# Fitting a nanobody to a Kineosporia oxidoreductase

How does a binder cover a patch of greasy side chains while also accommodating the glutamates, threonines and arginine around it? That is the problem posed by this site on an SgcJ/EcaC family oxidoreductase from Kineosporia. Nonpolar groups benefit from burial, whereas polar groups need partners to replace the water they give up.

The target: MEQTVETLSAVASRMGRAWNDGDAAGFFADFAEDGKLVEFEGTIGQGRQALVQAQTPLFETVLKGSRLVDSSVEFAEIVQPGVGIVHHRAVLLMAGETDPLPTRYLSQLYVLHWRDERWQIVALHNSRVLSFRSIAQLDALAG

The starting binder, a 113-residue nanobody: EVQLVESGGGVVQPGGSLRLSCVASRIEVFYLSMAWYRQTPGNQRDWLATILRDGRTRYADSVKGRFTVSRDNAKNTVYLQMNSLRPEDTALYYCRDGYGVYWGQGTLVTVSS

Computed backbone of the complex, before any changes:
Amino acid sequence: MEQTVETLSAVASRMGRAWNDGDAAGFFADFAEDGKLVEFEGTIGQGRQALVQAQTPLFETVLKGSRLVDSSVEFAEIVQPGVGIVHHRAVLLMAGETDPLPTRYLSQLYVLHWRDERWQIVALHNSRVLSFRSIAQLDALAG
Amino acid sequence: EVQLVESGGGVVQPGGSLRLSCVASRIEVFYLSMAWYRQTPGNQRDWLATILRDGRTRYADSVKGRFTVSRDNAKNTVYLQMNSLRPEDTALYYCRDGYGVYWGQGTLVTVSS
């Protein structure tokens, strides 16, 4: 494995494929052992094994049959030797959906460290893209 | 498959209290956020309260200080403690998972003198 922008970008692609396979271990395979995930609700998960344990039952229930579509890496950059960042977009479709809800547009920032001859995710911020239209719809639901 | 079942609704006088329960099956409430909503006839469902995966809570302004959301992971149950109830709290109350996939059937709360 080489420390390149191409191998850095591939991390996001592997995660997307693992999601679509419902594979929690594969989804977190590139996390560092002490890696952190910040979810869209602001909660923080810590540790690759703990993240796998939490995700596995979700793939068996609420996320069963869900898919990430329209995946793209908006940028990938080695900001200094051994340190990379990736910005990734995708759209989440639940099982049976043909159109995403306005809150299902994902925006993800990865921070990665080169360790043991591979990129490892030390932090991933998983957020949602909201347009002004989506914000108005959410405000109407919240009352 | 996955079911959310609300209970604990009933008739109560203004100023009274009720505790609602939402029992989940085939999904563990520990792994995701859970929320309470209510609905009056002819209106959209209004968000009331959310309990996050890490136990932090959020409330709509209309119920803050009167309602408390909590959960008991061992019973796979989320609660809504409702105090200082008012006639405008009369509604059908629902729980929902944080991904917005499942709704319960609702439990009716009526606040009247």
């Amino acid at each position: 494995m080489e420390q390149t922008v191409e191998t850095l970008s591939a991390v996001a692609s592997r995660m997307g494929r693992a999601w679509n396979d419902g594979d929690a271990a594969g989804f977190f395979a590139d996390f560092a052992e002490d890696g952190k995930l910040v979810e869209f609700e602001g909660t923080i998960g810590q540790g690759r094994q703990a993240l796998v344990q939490a995700q596995t039952p979700l793939f068996e229930t609420v996320l069963k049959g869900s898919r990430l579509v329209d995946s793209s890496v908006e940028f990938a950059e080695i900001v200094q030797p051994g340190v990379g960042i990736v910005h990734h977009r995708a759209v989440l479709l639940m099982a049976g959906e043909t159109d995403p809800l306005p809150t299902r547009y994902l925006s993800q920032l990865y921070v990665l460290h080169w360790r043991d001859e591979r990129w490892q995710i030390v932090a991933l911020h998983n957020s949602r893209v909201l347009s002004f239209r989506s914000i108005a719809q959410l405000d109407a639901l919240a009352g | 498959e996955v079911q959310l079942v609300e209970s604990g609704g009933g008739v109560v006088q203004p100023g009274g209290s009720l505790r609602l329960s939402c029992v989940a099956s085939r999904i563990e409430v520990f792994y995701l956020s859970m929320a309470w909503y209510r609905q009056t006839p002819g209106n959209q469902r209004d968000w009331l309260a959310t309990i996050l995966r890490d136990g932090r809570t959020r409330y709509a302004d209309s119920v803050k200080g009167r309602f408390t959301v909590s959960r008991d992971n061992a019973k796979n149950t989320v609660y809504l403690q409702m105090n200082s109830l008012r006639p405008e709290d009369t509604a059908l109350y629902y729980c929902r998972d944080g991904y917005g996939v499942y709704w319960g059937q609702g439990t009716l709360v009526t606040v009247s003198s």

All structures here are modelled rather than measured, so read every change in binding as a prediction. Numbering runs sequentially along each chain and follows no antibody scheme.

At the outset, the binder's CDR1 loop lies against the target's Ala54, Pro57 and Leu58, in a helix, and Thr61 and Val62, in the following loop. CDR2 faces the more polar target stretch from Glu39 to Thr43, and CDR3 reaches target Val62, Leu63, Met94 and Arg104. Each variant is made from, and compared with, the best design so far, called the incumbent.

## 1. Ile27→Gln

Which direction does predicted affinity move with Ile27→Gln? Downward, so the starting design remains the incumbent.

The binder's Ile27, in CDR1, rests against target Thr61 and Val62. With glutamine there, the complex has no reliable pose from which to read new contacts. A polar amide is plausibly a poor replacement for hydrocarbon beside those target methyl groups.

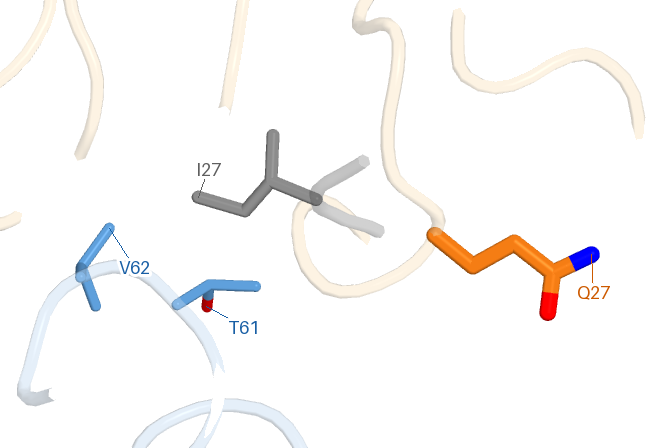
Ile27→Gln is laid onto the earlier design's pose, with the old side chain gray, the new one orange, and target Thr61 and Val62 blue. Only one of the repeated predictions is pictured each time, with dashes for its possible hydrogen bonds; the text goes by what most predictions agree on, which may be fewer bonds.

## 2. Gly98→Ser

Is Gly98→Ser worth making? Probably not; binding is predicted to fall, and the mutation is dropped.

Gly98, in the binder's CDR3, has no lasting contact with the target, and the serine variant cannot be placed with confidence. The contacts leave this loss unexplained.

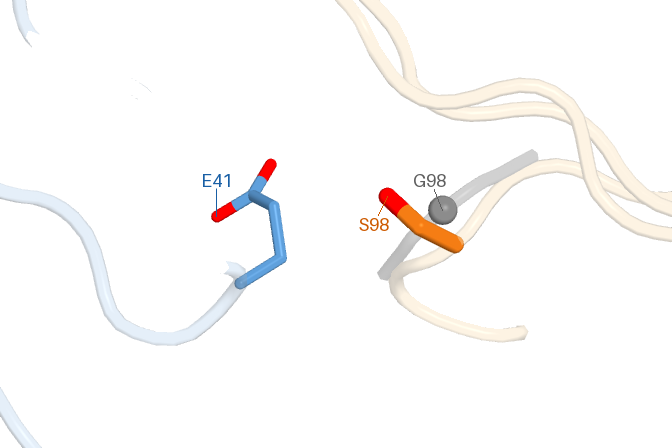
Gly98→Ser is shown with target Glu41.

## 3. Tyr31→Asp

True or false: Tyr31→Asp is predicted to weaken binding. True, and by a large margin, so tyrosine stays.

The binder's Tyr31, in CDR1, lies on Ala54 and Pro57 of the target helix. The aspartate variant yields no trustworthy pose. The likely trouble is that a broad ring gives way to a short, strongly hydrated carboxylate, for which those nonpolar side chains offer no partner.

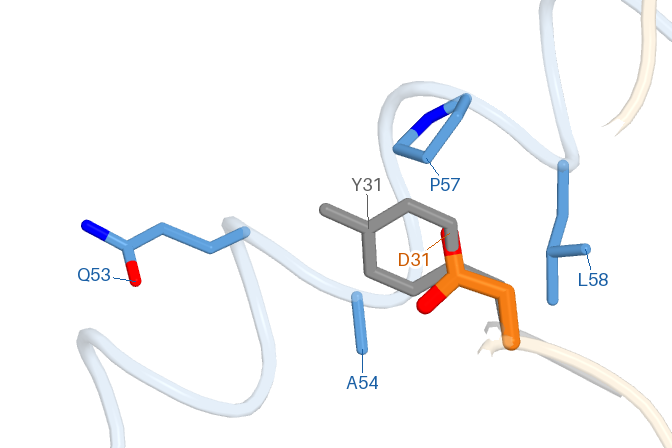
Tyr31→Asp is overlaid on the earlier design's pose, with target Gln53, Ala54, Pro57 and Leu58.

## 4. Asp97→Ile

Is modelled binding preserved, improved or reduced following Asp97→Ile? Sharply reduced, and the incumbent stands.

Asp97, in the binder's CDR3, only grazes target Val62, and with isoleucine the placement of the binder becomes uncertain. So slight a contact hardly accounts for the loss. The aspartate may instead help hold its own loop in shape.

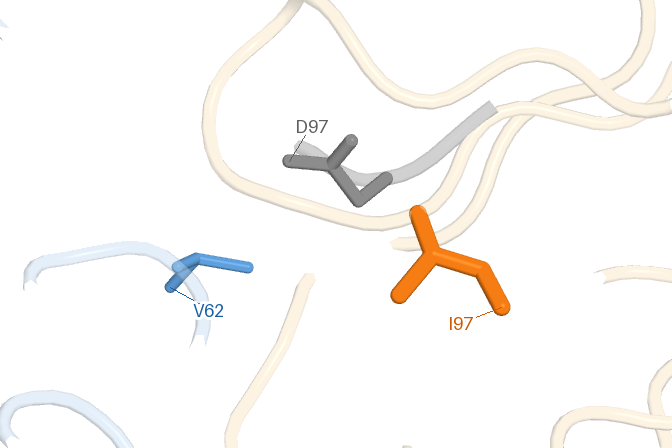
Asp97→Ile is superimposed on the earlier design's pose, beside target Val62.

## 5. Gly98→Leu

Is the Gly98→Leu variant expected to keep, gain or lose binding? Likely to keep it, which does not displace the incumbent.

Where glycine had no steady partner, the binder's Leu98 meets target Phe40 and Glu41. Binder Val2 also picks up target Val62, and binder Leu52 trades target Thr43 for Gly42. Meanwhile, binder Ile27 and Leu32 let go of target Val62 and Leu58, respectively, so gains and losses may cancel. Since leucine fits, simple crowding is unlikely to explain the earlier serine result.

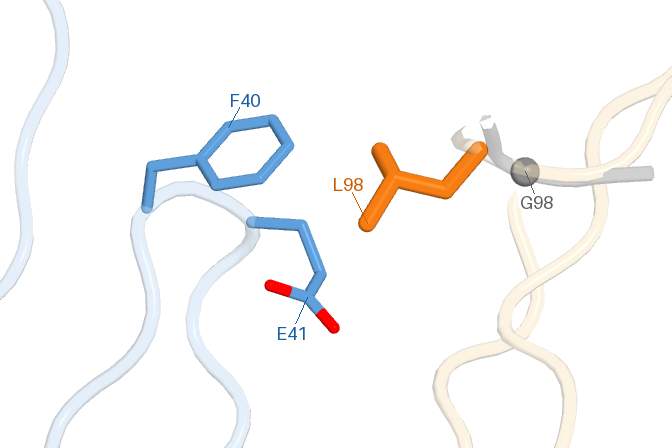
Gly98→Leu appears with target Phe40 and Glu41.

## 6. Arg53→Ile

Which way does computed affinity move with Arg53→Ile? Hardly anywhere, and arginine is retained.

Arg53, in the binder's CDR2, leans on target Glu39 and forms a salt bridge with it. Isoleucine gives up both interactions and merely brushes target Thr43. The salt bridge apparently contributes little overall, perhaps because pairing the charges only just repays the cost of stripping away their water.

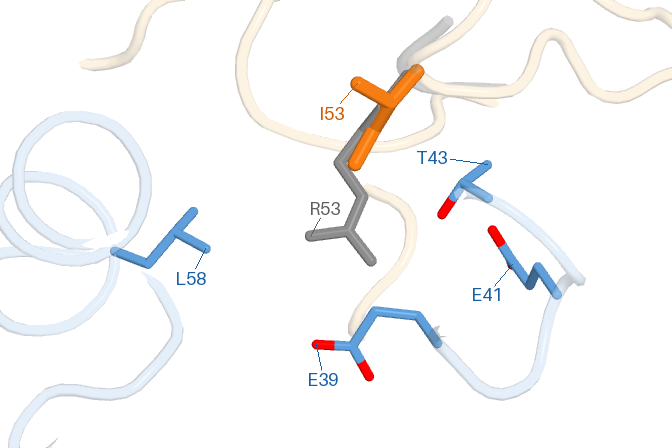
Arg53→Ile is drawn with target Glu39, Glu41, Thr43 and Leu58.

## 7. Leu32→Phe

Would Leu32→Phe be worthwhile? Probably not; a large fall in binding is predicted, so leucine stays.

The binder's Leu32, in CDR1, nestles against target Leu58 and Val62. No dependable pose emerges with phenylalanine. Both side chains are hydrophobic, which suggests a problem of shape: a larger, rigid ring may not fit where branched leucine does.

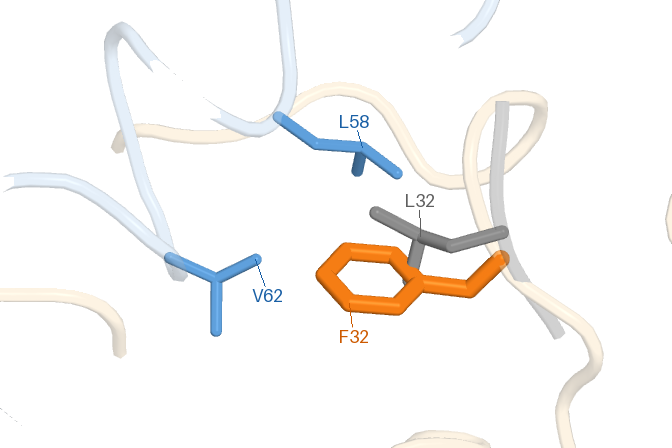
Leu32→Phe is shown beside target Leu58 and Val62.

## 8. Arg53→Pro

True or false: Arg53→Pro makes the nanobody a weaker binder in the model. True, and the variant is set aside.

Proline cannot reproduce the salt bridge from binder Arg53 to target Glu39, and its pose is uncertain. Yet isoleucine lost that bridge at no evident cost. The better inference is that proline, which restricts the backbone and lacks an amide hydrogen, disturbs CDR2.

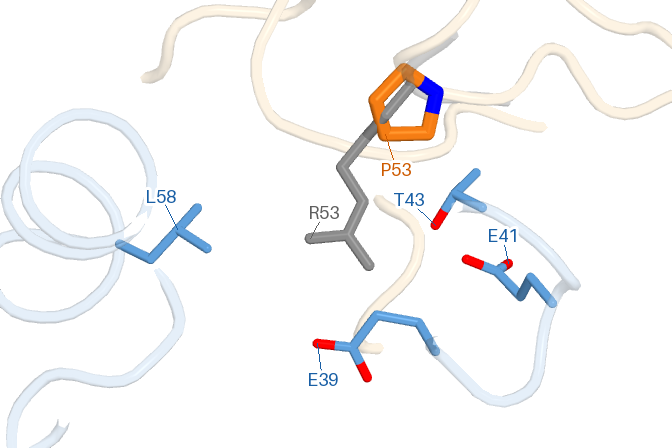
Arg53→Pro appears with target Glu39, Glu41, Thr43 and Leu58.

## 9. Ser33→Asp

Does Ser33→Asp preserve, improve or reduce predicted binding? It preserves it, leaving the incumbent in place.

Ser33, in the binder's CDR1, hydrogen-bonds to target Glu41, whereas aspartate puts a like charge near that glutamate. Binder Arg56 moves its hydrogen bond from the backbone of target Gly42 to that of Glu41, and binder Ile27 and Leu52 lose touch with target Val62 and Thr43, respectively. These contacts do not show why the expected repulsion costs so little.

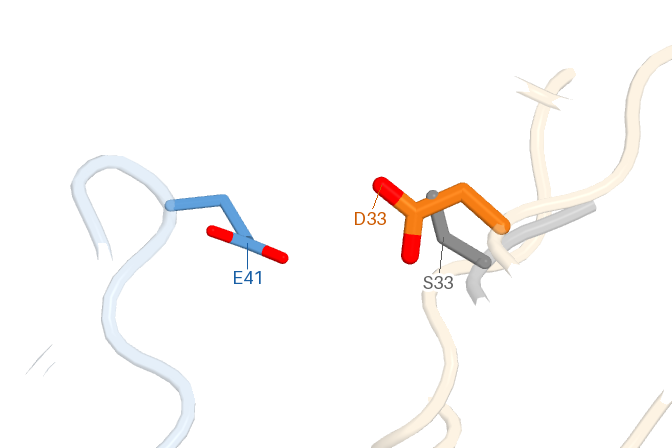
Ser33→Asp is drawn next to target Glu41.

## 10. Phe30→Lys

Should we expect the Phe30→Lys variant to keep, gain or lose binding? It is likely to gain, and it becomes the incumbent.

Neither side chain at this CDR1 position touches the target steadily, and the only change in contacts is that binder Ile27 leaves target Thr61. That does not explain the gain. Lysine might suit an exposed position better, or be drawn from a distance toward the target's acidic residues, but both ideas are conjecture.

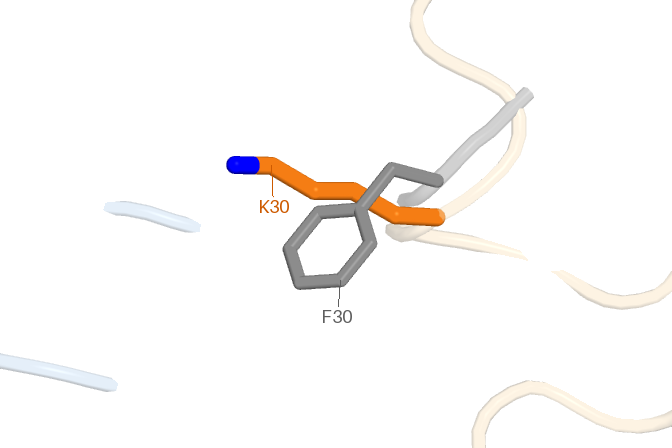
Phe30→Lys is shown with no target residue close enough to draw.

## 11. Tyr31→Phe

Where does predicted affinity go with Tyr31→Phe? It stays about level, so the incumbent keeps its tyrosine.

The binder's Phe31 covers target Ala54 and Pro57 just as tyrosine does. Taken with the aspartate result, this suggests that the ring does the work and the hydroxyl is dispensable.

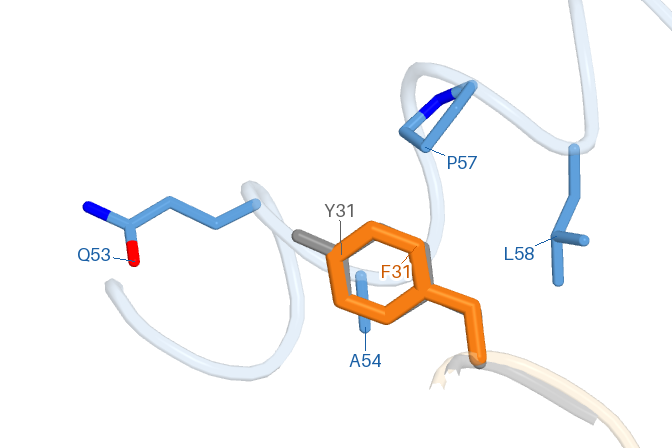
Tyr31→Phe appears with target Gln53, Ala54, Pro57 and Leu58.

## 12. Tyr99→Ile

Is Tyr99→Ile worth adopting? Probably not; weaker binding is predicted, and the incumbent holds.

Tyr99, in the binder's CDR3, spans target Val62, Leu63 and Met94. Isoleucine keeps the first two but loses the methionine. It presumably lacks the reach of the ring, as well as the flat face that makes aromatic residues good partners for methionine.

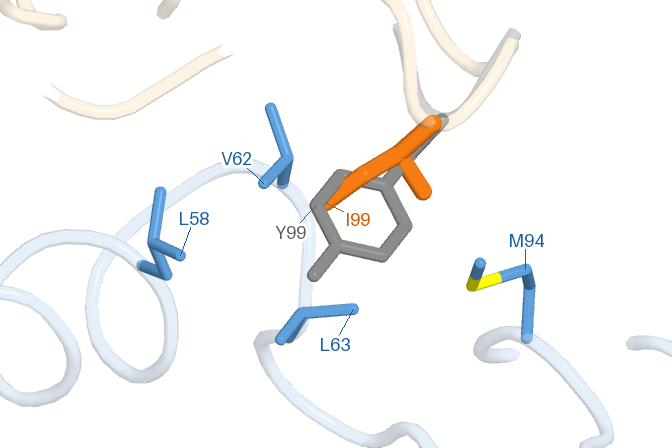
Tyr99→Ile is shown among target Leu58, Val62, Leu63 and Met94.

## 13. Glu28→Pro

True or false: Glu28→Pro is expected to weaken binding. False; predicted binding becomes much stronger, and Pro28 joins Lys30 in the new incumbent.

Glu28, in the binder's CDR1, has no steady target partner, but proline settles against target Pro57. The pose shifts, and binder Tyr99 recovers a backbone hydrogen bond to target Arg104 that it had in the starting design. The added nonpolar contact, a stiffer loop and the altered seating could all contribute.

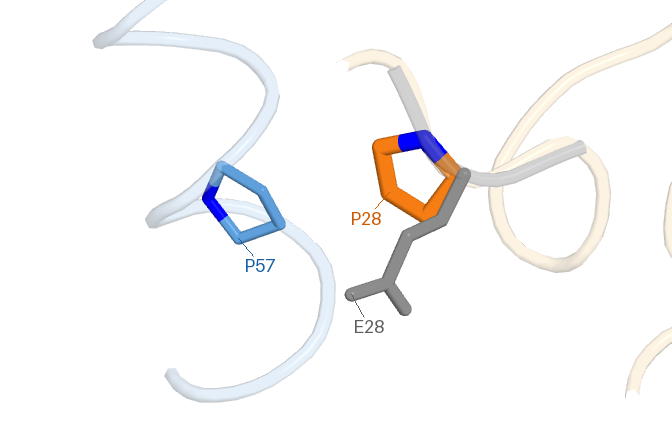
Glu28→Pro is drawn with target Pro57.

## 14. Ile27→Arg

Is computed binding preserved, improved or reduced after Ile27→Arg? Greatly reduced, so isoleucine stays.

In the incumbent, binder Ile27 touches target Val62. Arginine, like glutamine before it, leaves the complex without a convincing pose. Together, the two results suggest that this position suits a compact hydrophobic side chain better than a longer polar one.

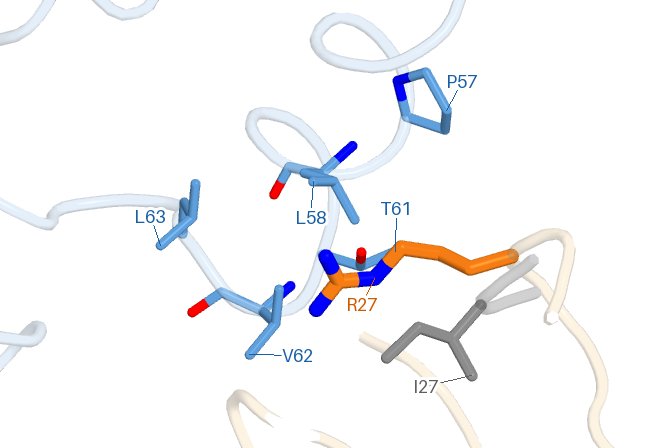
Ile27→Arg is laid onto the earlier design's pose, with target Pro57, Leu58, Thr61, Val62 and Leu63.

## 15. Tyr31→Arg

Is the Tyr31→Arg variant predicted to keep, gain or lose binding? Likely to lose some, and it is not carried forward.

The binder's Tyr31 now lies across target Gln53, Ala54 and Pro57. Arginine keeps target Ala54 and reaches Leu58, but gives up the other two. Its flexible, charged chain seems a poorer cover for this helix than either aromatic ring.

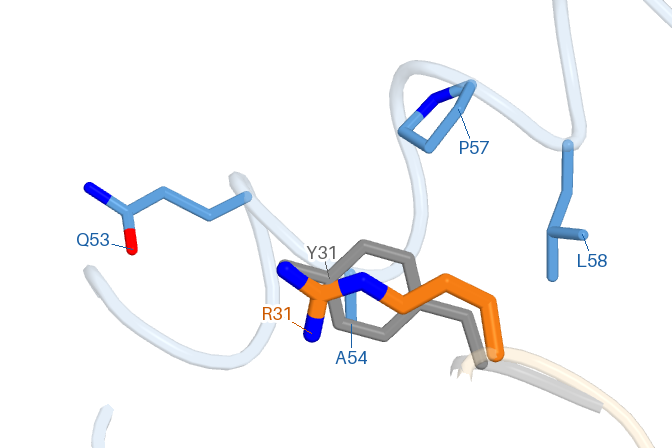
Tyr31→Arg is shown with target Gln53, Ala54, Pro57 and Leu58.

## 16. Gly100→Glu

Which direction does modelled affinity take with Gly100→Glu? Upward, and the incumbent now carries Glu100 along with Pro28 and Lys30.

Gly100, in the binder's CDR3, makes no persistent contact. Glutamate lies against target Leu101, hydrogen-bonds to target Thr103 and makes a backbone hydrogen bond to target Arg104. The pose shifts too, and binder Arg53 gains contact with target Glu41. The benefit probably comes from engaging more of the target loop through packing and hydrogen bonds, as no salt bridge appears for the new glutamate.

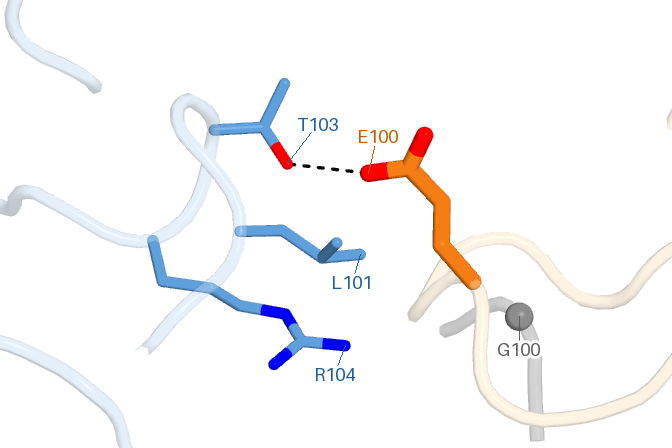
Gly100→Glu appears with target Leu101, Thr103 and Arg104.

## 17. Tyr99→Leu

Does Tyr99→Leu pay off? Probably not; binding is expected to drop, and tyrosine is kept.

By now the binder's Tyr99 touches target Phe40, Val62, Leu63 and Met94. Leucine retains target Val62 and Leu63 and the backbone hydrogen bond to Arg104, but misses Phe40 and Met94. Binder Arg53 also slips off target Glu41. As with isoleucine, a smaller aliphatic side chain appears unable to span the whole patch.

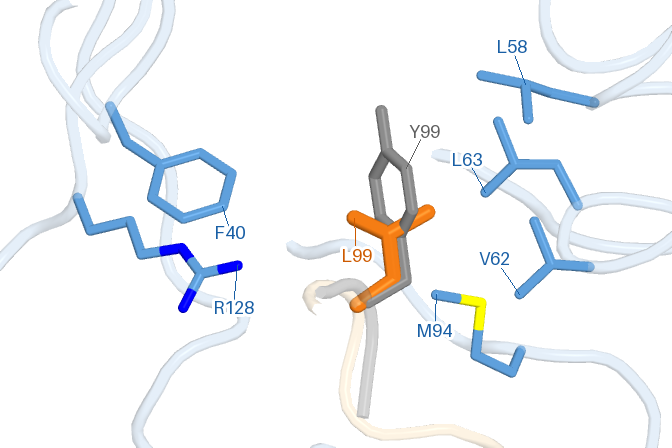
Tyr99→Leu is drawn among target Phe40, Leu58, Val62, Leu63, Met94 and Arg128.

## 18. Tyr102→Thr

True or false: Tyr102→Thr lowers predicted affinity. True, so the incumbent is unchanged.

Tyr102, in the binder's CDR3, rests on target Val62, whereas threonine finds no steady contact. Binder Tyr99 also leaves target Val62 and picks up target Leu92. The ring at position 102 may therefore both cover the valine and help position the other tyrosine.

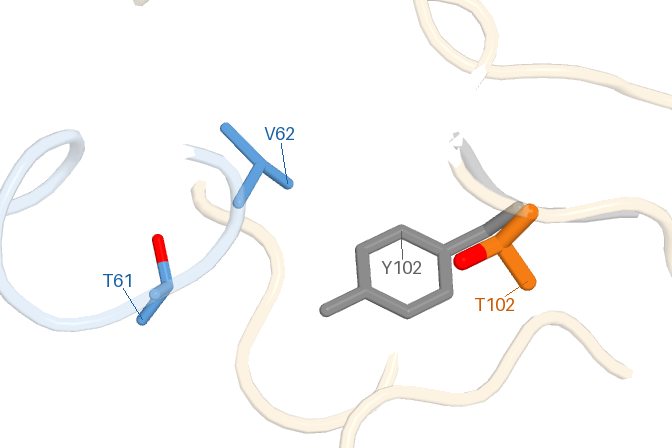
Tyr102→Thr is shown beside target Thr61 and Val62.

## The resulting design and what the target wants

The best design overall is Glu28→Pro/Phe30→Lys/Gly100→Glu. It is predicted to bind far better than the starting nanobody, and its interface is modelled with confidence.

Its sequence: EVQLVESGGGVVQPGGSLRLSCVASRIPVKYLSMAWYRQTPGNQRDWLATILRDGRTRYADSVKGRFTVSRDNAKNTVYLQMNSLRPEDTALYYCRDGYEVYWGQGTLVTVSS

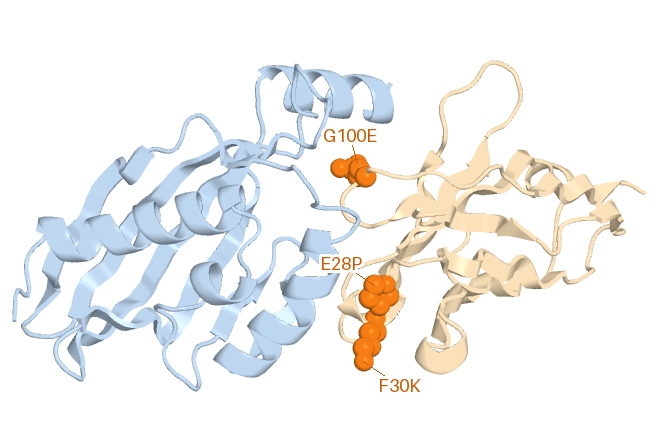
The whole final complex is shown with the target pale blue, the binder pale orange, and the side chains that differ from the start as orange spheres.

The predictions favor a binder that covers the target's nonpolar surface with rings. On the helix, that means proline at binder position 28 against target Pro57, and tyrosine or phenylalanine at 31 over target Ala54 and Pro57. In CDR3, it means Tyr99 spanning target Phe40, Val62, Leu63 and Met94, with binder Tyr102 also on Val62.

Around that patch, the predictions favor glutamate at binder position 100, hydrogen-bonded to target Thr103 and Arg104, and lysine over phenylalanine at 30, for reasons the contacts do not reveal. The side facing target Glu39 and Glu41 looks more forgiving. Binder Ser33 and Arg53 make polar contacts there, yet in the starting design aspartate and isoleucine, respectively, serve about as well.

The binder changes to avoid, on these predictions, are long polar side chains at 27, charges at 31, phenylalanine at 32, proline at 53, isoleucine at 97, serine at 98, and smaller nonaromatic residues at 99 or 102. The binder's Ile27, Leu32 and Asp97 seem worth keeping even though none is among the final interface contacts, possibly because they support the loops that do touch the target.